The target is prefoldin subunit 4 from a flowering plant (Magnoliopsida).

Target sequence: MQQGGGSESEVTWEDQQNINKFSRLNNRFHELEDEIRTAKETNDNLEDASNELILSDDDVIRFQIGEVFAHIPKEEVEGRLEQMKEENVEHLKKLEEEKDSIVAQMAELKKILYGKFKDSINLEDD

Starting binder, a nanobody: EVQLVESGGGLVQPGGSLRLSCVGSGRTFSIQRTGWYRQAPGQEPEFLARIYRSGIAFYADSVKGRFTISRDLAKSTVYLQMDYLKPEDTAVYYCNARIRETGEDAWGQGTQVTVSS

Computed backbone of the complex, before any changes:
């Protein structure tokens, strides 16, 4: 029979796995914060471009795709920008959902690890 | 913080071409759009072209067909290709970037373009 958690002062294999998981989740959490910030900036940029496009008198818009320029009718560029905004909103939604899941998992691990180790462990970001 | 440095200006004959570069440093991923302006002595600054990270570009009527704005995201550089230059294009050329989070603009120090025989 495996010693479940051992004594209150002993670090078991299960304790080590929980600590390792918390570390991985914490790293992913910070990566997600960066990705969410980037996705929000992308939304704002697309909205600014769309607003300027609405005000443009041009029938044809120059659009840089990689190293090539396409000359695309204004209506088609409007459609492309709208599609890009929709895709980015969906991407942001998925990132927020993953972040919420990670926060919940980290909260549970904090309860377990602080409950066992109290002052012996620090799981807080400073 | 974003810093911009223009280069590529100089003296060119009418009908000639120049390519200006605007190299960004610092937090360049925060740049939402970059544009080019010019100012001749005694005149108000004139918008020339602007490009968004999406790749969409806008041009002033005065330079359509002659100027092309482009960017290289990997190098954090925005270019202005100027063709069929005229004496009226003589000015100091500035690049400008909008930082979305703050709404602030960053400006370069400018590069002189002189079109003369």
């Amino acid at each position: 029979m495996q010693q479940g958690g051992g004594s209150e002062s002993e670090v078991t294999w299960e304790d080590q796995q929980n600590i390792n998981k918390f570390s991985r989740l914490n790293n992913r959490f910070h990566e997600l914060e960066d990705e969410i910030r980037t996705a929000k900036e992308t939304n704002d940029n697309l909205e600014d471009a769309s607003n300027e496009l609405i005000l443009s008198d041009d029938d044809v818009i120059r659009f840089q795709i990689g190293e090539v320029f396409a000359h695309i009718p204004k209506e088609e560029v409007e459609g492309r920008l709208e599609q890009m905004k929709e895709e980015n909103v969906e991407h942001l939604k998925k990132l927020e959902e993953e972040k919420d899941s990670i926060v919940a998992q980290m909260a549970e691990l904090k309860k377990i690890l602080y409950g066992k180790f109290k002052d012996s462990i620090n799981l807080e970001d400073d | 913080e974003v810093q911009l440095v223009e280069s590529g200006g100089g003296l060119v004959q009418p009908g000639g071409s120049l390519r200006l570069s605007c190299v960004g440093s610092g937090r360049t991923f925060s740049i939402q759009r970059t544009g080019w302006y010019r100012q001749a002595p005694g005149q108000e600054p004139e918008f020339l072209a602007r490009i968004y990270r999406s790749g969409i570009a806008f041009y002033a009527d005065s330079v359509k067909g002659r100027f092309t704005i482009s960017r290289d995201l990997a190098k954090s550089t925005v270019y202005l290709q100027m063709d069929y230059l005229k004496p009226e294009d003589t000015a100091v050329y500035y690049c400008n970037a909008r930082i979305r989070e703050t709404g602030e603009d960053a400006w370069g120090q400018g590069t002189q373009v002189t079109v003369s025989s």

Every structure here is computed rather than measured, so read each effect on binding as a prediction.

Is the nanobody predicted to be a worse binder after Tyr52→Val? In the starting design, our first incumbent, this CDR2 tyrosine rests against target Asp48 and Ala49 and hydrogen-bonds to target Glu52.

Result: Yes, it is predicted to bind worse, and the incumbent stays. No reliable bound structure emerges, so the new contacts are unknown. Valine probably lacks both the reach and the polar tip to engage this acidic stretch of helix.

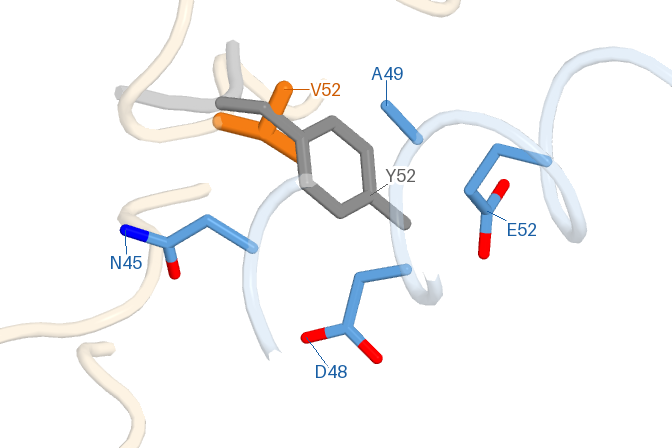
Tyr52→Val, with the old side chain in gray, the new one in orange and target Asn45, Asp48, Ala49 and Glu52 in blue. Throughout, dashed lines are the polar contacts of just the one model drawn; some don't hold up in repeat predictions, and the text doesn't count them.

Could Phe29→Tyr + Gln32→Arg give the binder a tighter modelled hold? Both positions lie in CDR1, where Phe29 only grazes target Glu41 and Gln32 only grazes target Asn45.

Result: No, the predicted hold is looser, and the pair is dropped. The candidate cannot be placed on the target with confidence, so contacts offer no explanation, and either replacement could be responsible.

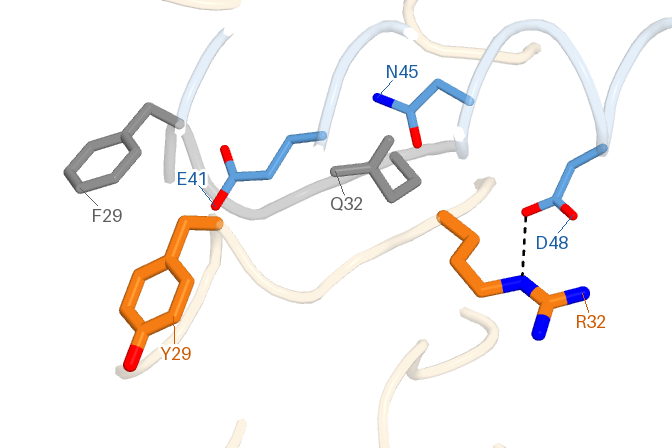
Phe29→Tyr + Gln32→Arg near target Glu41, Asn45 and Asp48.

Does Tyr59→Phe tend to improve computed binding or spoil it? This tyrosine, at the end of the binder's CDR2, leans on Arg62 in a target strand.

Result: It tends to spoil predicted binding, so tyrosine stays. Only a hydroxyl is removed, which suggests that the group matters, but without a dependable model of the complex its role is unclear.

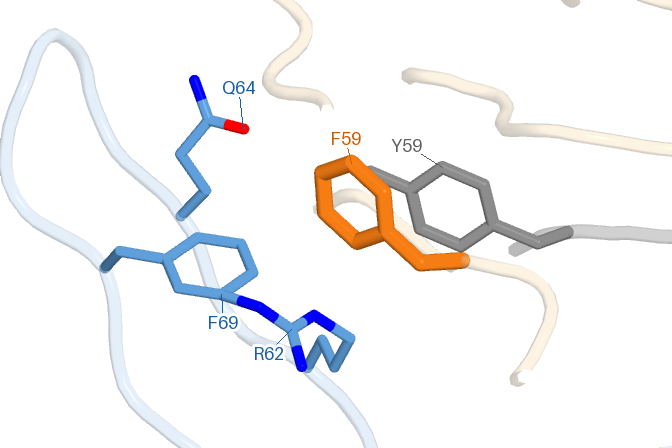
Tyr59→Phe beside target Arg62, Gln64 and Phe69.

Does modelled binding rise after Ser54→Ile? This small CDR2 serine sits near target Asn45, Leu46, Ala49, Phe63 and Gln64 while hardly touching any of them.

Result: Yes, predicted binding rises sharply, and this candidate becomes the incumbent. Ile54 settles against target Leu46 and Met84, and the binder's framework Thr68 picks up contact with target Arg62. The likely reason is that a branched hydrocarbon covers a greasy patch between helices that serine left unfilled.

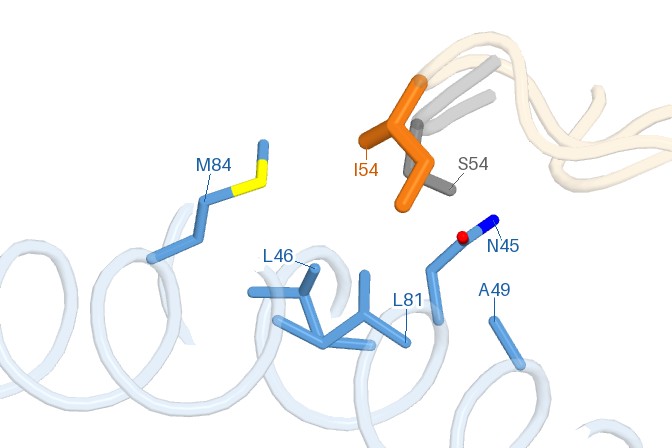
Ser54→Ile among target Asn45, Leu46, Ala49, Leu81 and Met84.

What is the expected outcome of Tyr52→Lys? The binder's tyrosine still lies over target Asp48 and Ala49, with its hydrogen bond to target Glu52.

Result: Probably unchanged binding, by prediction, so the incumbent stays. Lys52 covers the same residues, forms salt bridges with both acids and hydrogen-bonds to the backbone of target Asp48. Elsewhere, binder Gln32 and Arg53 gain contacts while the framework loses some. A long, positively charged side chain seems a fair substitute for the ring and its hydroxyl.

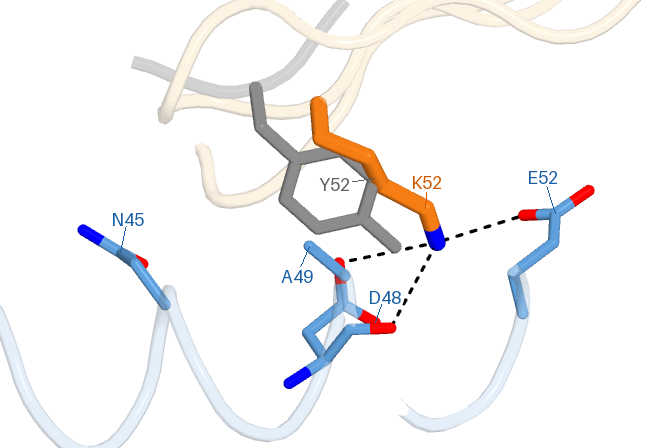
Tyr52→Lys facing target Asn45, Asp48, Ala49 and Glu52.

Is the Ala57→Gly + Phe58→Leu variant predicted to bind more weakly than the incumbent, or more strongly? In CDR2, Ala57 makes a backbone-to-backbone hydrogen bond with target Arg62, and Phe58 presses on target Glu52 and Leu53.

Result: More weakly, the prediction says, and neither replacement is kept. Gly57 retains the backbone bond, but Leu58 merely brushes target Ile61, and binder Ile51 loses touch with target Gln64. Losing the broad aromatic ring may be the cost, though glycine's flexibility could also contribute.

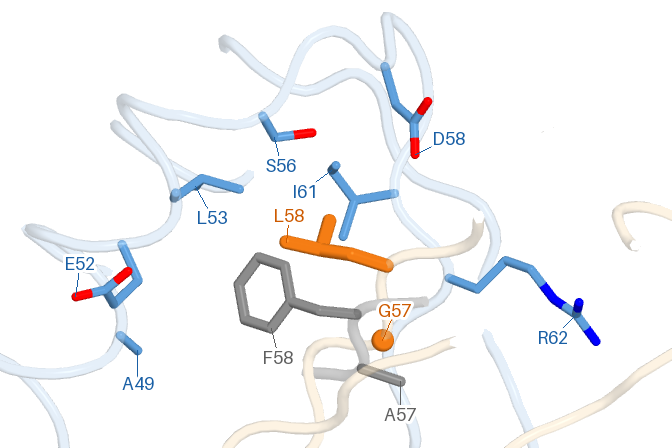
Ala57→Gly + Phe58→Leu with target residues including Glu52, Leu53, Ile61 and Arg62.

Is the nanobody expected to be a worse binder than the incumbent after Gln32→Met + Ala57→Ile? Its Gln32 has a backbone hydrogen bond to target Asn45, and its Ala57 pairs with the backbone of target Arg62.

Result: No, it is predicted to bind better, and both replacements carry forward. Ile57 keeps the backbone pairing and adds side-chain contact with target Arg62 and Phe69, while Met32 scarcely reaches target Asn45. Binder Ile31 and Arg53 gain contacts as Ile51 and Thr68 lose some. Extra packing over the target's strands is a plausible cause, but neither replacement is tested alone.

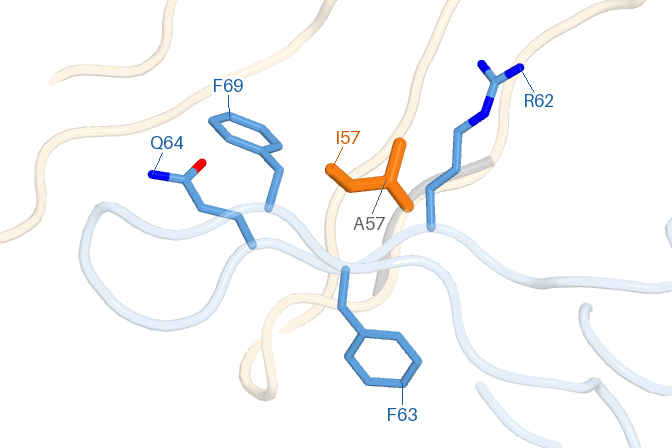
Ala57→Ile alongside target Arg62, Phe63, Gln64 and Phe69.

Could Arg53→Asn tighten the binder's predicted hold? This CDR2 arginine lies against target Thr42 and hydrogen-bonds through its backbone to target Asn45.

Result: Yes, the modelled hold is tighter, making this the new incumbent. Asn53 keeps the backbone bond and nestles against target Asn45. Farther away, binder Arg27 forms a salt bridge with target Asp34, binder Ile31 meets target Arg37, and the backbone of binder Arg100 bonds to target Glu41, although a few other contacts disappear. A compact polar residue may let the neighboring loops sit better along the helix.

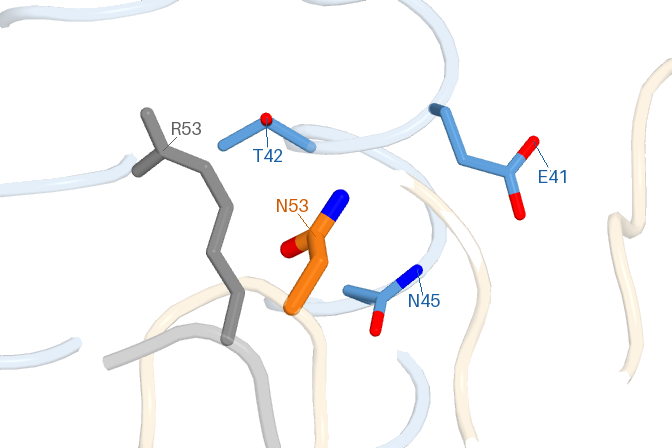
Arg53→Asn next to target Glu41, Thr42 and Asn45.

Does Tyr52→Phe + Gly55→Thr tend to help computed binding or spoil it? Binder Tyr52 touches target Asn45, Asp48 and Ala49 and bonds to target Glu52, while binder Gly55 pairs its backbone with that of target Gln64.

Result: It spoils predicted binding badly, and the incumbent stands. There is no trustworthy bound structure to inspect. Phenylalanine lacks the hydrogen-bonding hydroxyl, and threonine may crowd or strain a turn that suits glycine, but the two effects cannot be separated.

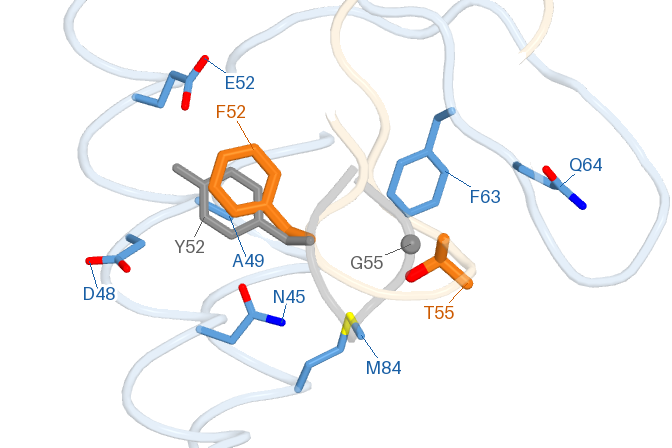
Tyr52→Phe + Gly55→Thr with target residues including Asp48, Glu52, Phe63 and Gln64.

Does predicted binding rise after Arg100→Lys? This CDR3 arginine lies against target Asp44 and Asp48, forming salt bridges with both, and its backbone bonds to target Glu41.

Result: No, computed binding stays flat, and arginine remains. Lys100 keeps the backbone bond and the bridge to target Asp48, and touches target Asp44 without bridging to it. Binder Arg98 adds its own bridge to target Asp48, which may help offset the loss.

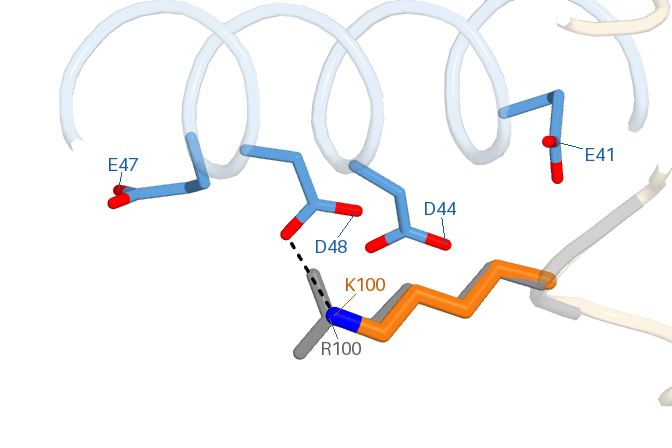
Arg100→Lys opposite target Glu41, Asp44, Glu47 and Asp48.

What should we expect from Tyr52→Trp + Ile56→Leu? The binder's Tyr52 spans target Asn45, Asp48, Ala49 and Glu52, and its Ile56 sits on target Ile61 and Phe63.

Result: Probably diminished binding, according to the prediction, so the pair is set aside. Trp52 reproduces tyrosine's contacts, hydrogen bond included. Leu56 keeps its partners and also reaches target Val77 and Leu81. These contacts do not explain the decline, a reminder that touching more residues need not mean fitting better.

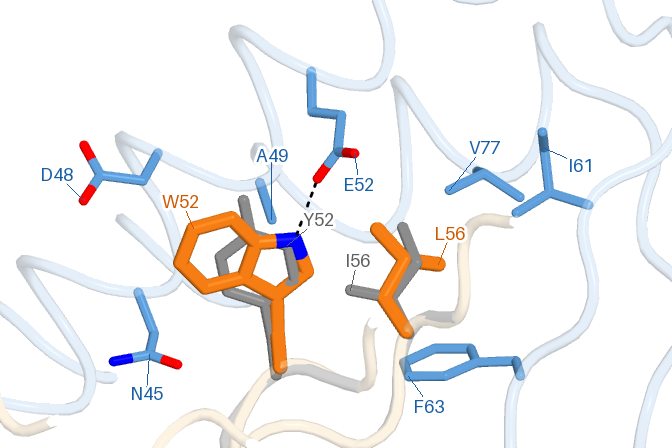
Tyr52→Trp + Ile56→Leu with target residues including Asp48, Glu52, Ile61, Phe63 and Val77.

Is the Thr28→Arg variant expected to be weaker or stronger than the incumbent? This CDR1 threonine makes only glancing contact with target Arg37.

Result: Probably neither; predicted binding is roughly equal, and threonine stays. Arg28 brings a positive charge close to target Arg37, and binder Ile31 loses its contact with that residue. Flexible side chains at the edge of an interface may be able to tolerate such repulsion.

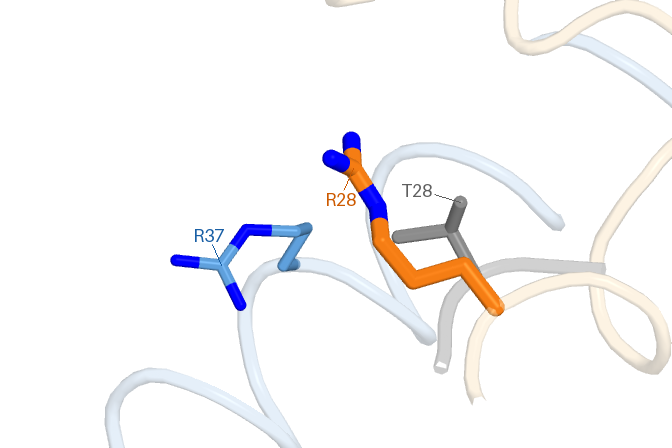
Thr28→Arg near target Arg37.

Is Asn53→Tyr expected to leave the nanobody a worse binder than the incumbent? The asparagine rests on target Asn45 and bonds to it through the backbone.

Result: Yes, it is predicted to bind worse and is not kept. Tyr53 preserves both interactions and adds contact with target Thr42, but binder Ile54 trades target Leu46 for Phe63 and Leu81. The bulky ring may be nudging its neighbor out of a favorable seat.

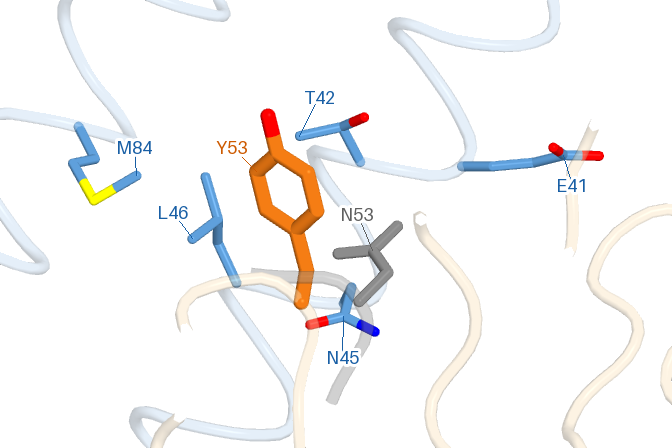
Asn53→Tyr among target Glu41, Thr42, Asn45, Leu46 and Met84.

Could Asn53→Leu give a tighter predicted hold? It replaces the binder's amide, which lies against target Asn45, with a hydrocarbon of similar shape.

Result: No, the computed hold is looser, and asparagine stays. The leucine touches target Thr42 and Asn45 and keeps the backbone bond, yet binder Ile54 again leaves target Leu46, and binder Tyr52 loses target Asn45. Since arginine, tyrosine and leucine all trail asparagine, this position appears to prefer something both small and polar.

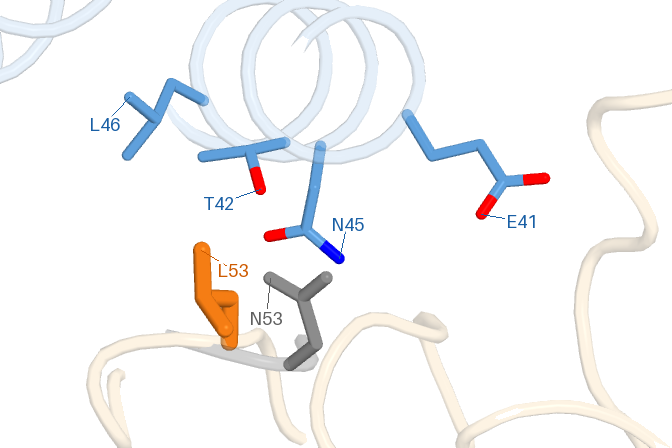
Asn53→Leu beside target Glu41, Thr42, Asn45 and Leu46.

Does Ile57→Glu tend to improve modelled binding or spoil it? The binder's isoleucine pairs with the backbone of target Arg62 and lies across both that residue and target Phe69.

Result: It seems to do neither in the prediction, so isoleucine remains. Glu57 gives up target Phe69 but keeps its hold on target Arg62 and adds a salt bridge to it. A few contacts also appear elsewhere, including a hydrogen bond from binder Asn53 to target Thr42. Charge pairing plausibly makes up for the lost hydrophobic contact.

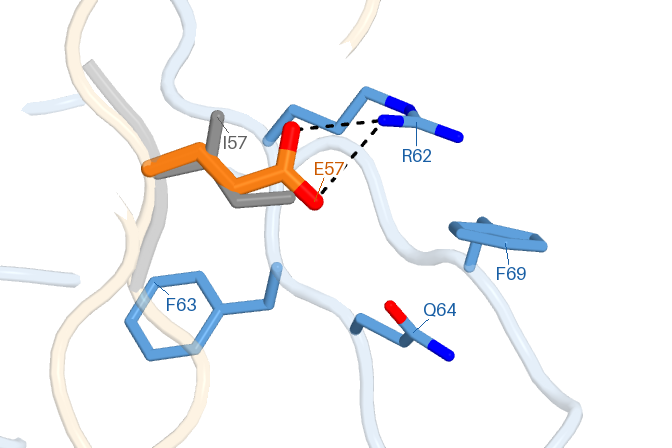
Ile57→Glu alongside target Arg62, Phe63, Gln64 and Phe69.

Does computed binding rise after Ile54→Gly? The binder's isoleucine is tucked against target Leu46 and Met84.

Result: No, predicted binding falls, and the incumbent stays. Gly54 only skims target Phe63 and Gln64, and binder Arg27, Ile31 and Ile99 each lose a contact with the target's helix. This supports the idea that a hydrophobic side chain here anchors the wider interface.

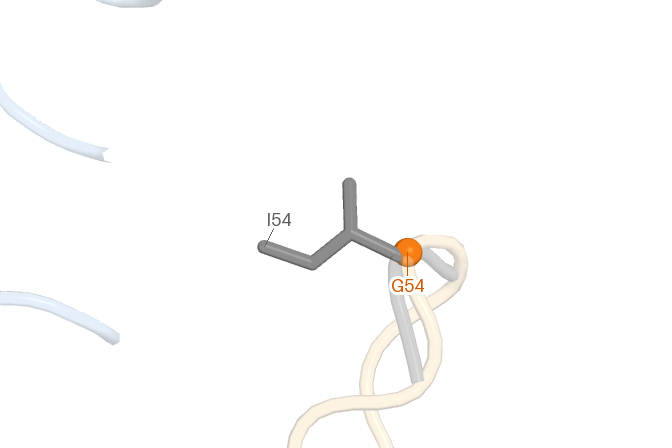
Ile54→Gly, with the old binder laid onto the new pose and no target residue close enough to draw.

The best design overall carries Gln32→Met + Arg53→Asn + Ser54→Ile + Ala57→Ile. It is predicted to bind far better than the starting nanobody, with a confidently modelled interface.

Final sequence: EVQLVESGGGLVQPGGSLRLSCVGSGRTFSIMRTGWYRQAPGQEPEFLARIYNIGIIFYADSVKGRFTISRDLAKSTVYLQMDYLKPEDTAVYYCNARIRETGEDAWGQGTQVTVSS

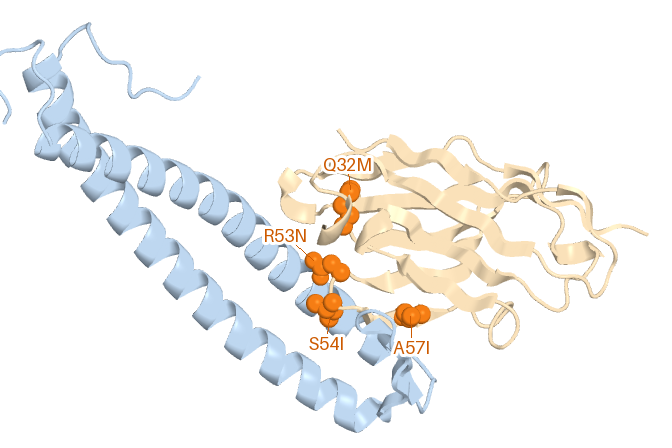
The whole final complex, with the target in pale blue, the binder in pale orange and the side chains that differ from the start as orange spheres.

Against this target, the predictions favor an interface carried by CDR2. The clearest preference is for a hydrophobic side chain at binder position 54, where isoleucine meets target Leu46 and Met84, with a small, polar asparagine next door at 53. Binder position 52 does well with tyrosine or lysine, both long enough to offer a polar group to target Glu52. Binder positions 55 and 57 pair with the backbone of a target strand, and 57 accepts either isoleucine for packing or glutamate for a salt bridge to target Arg62. In CDR3, arginine and lysine at 100 serve about equally against the acidic helix.

The predictions argue against serine or glycine at binder position 54, long or greasy side chains at 53, valine at 52 and removing the hydroxyl of Tyr59. They also favor leaving the binder's Phe29, Gly55, Ile56 and Phe58 alone, though that evidence comes only from paired replacements.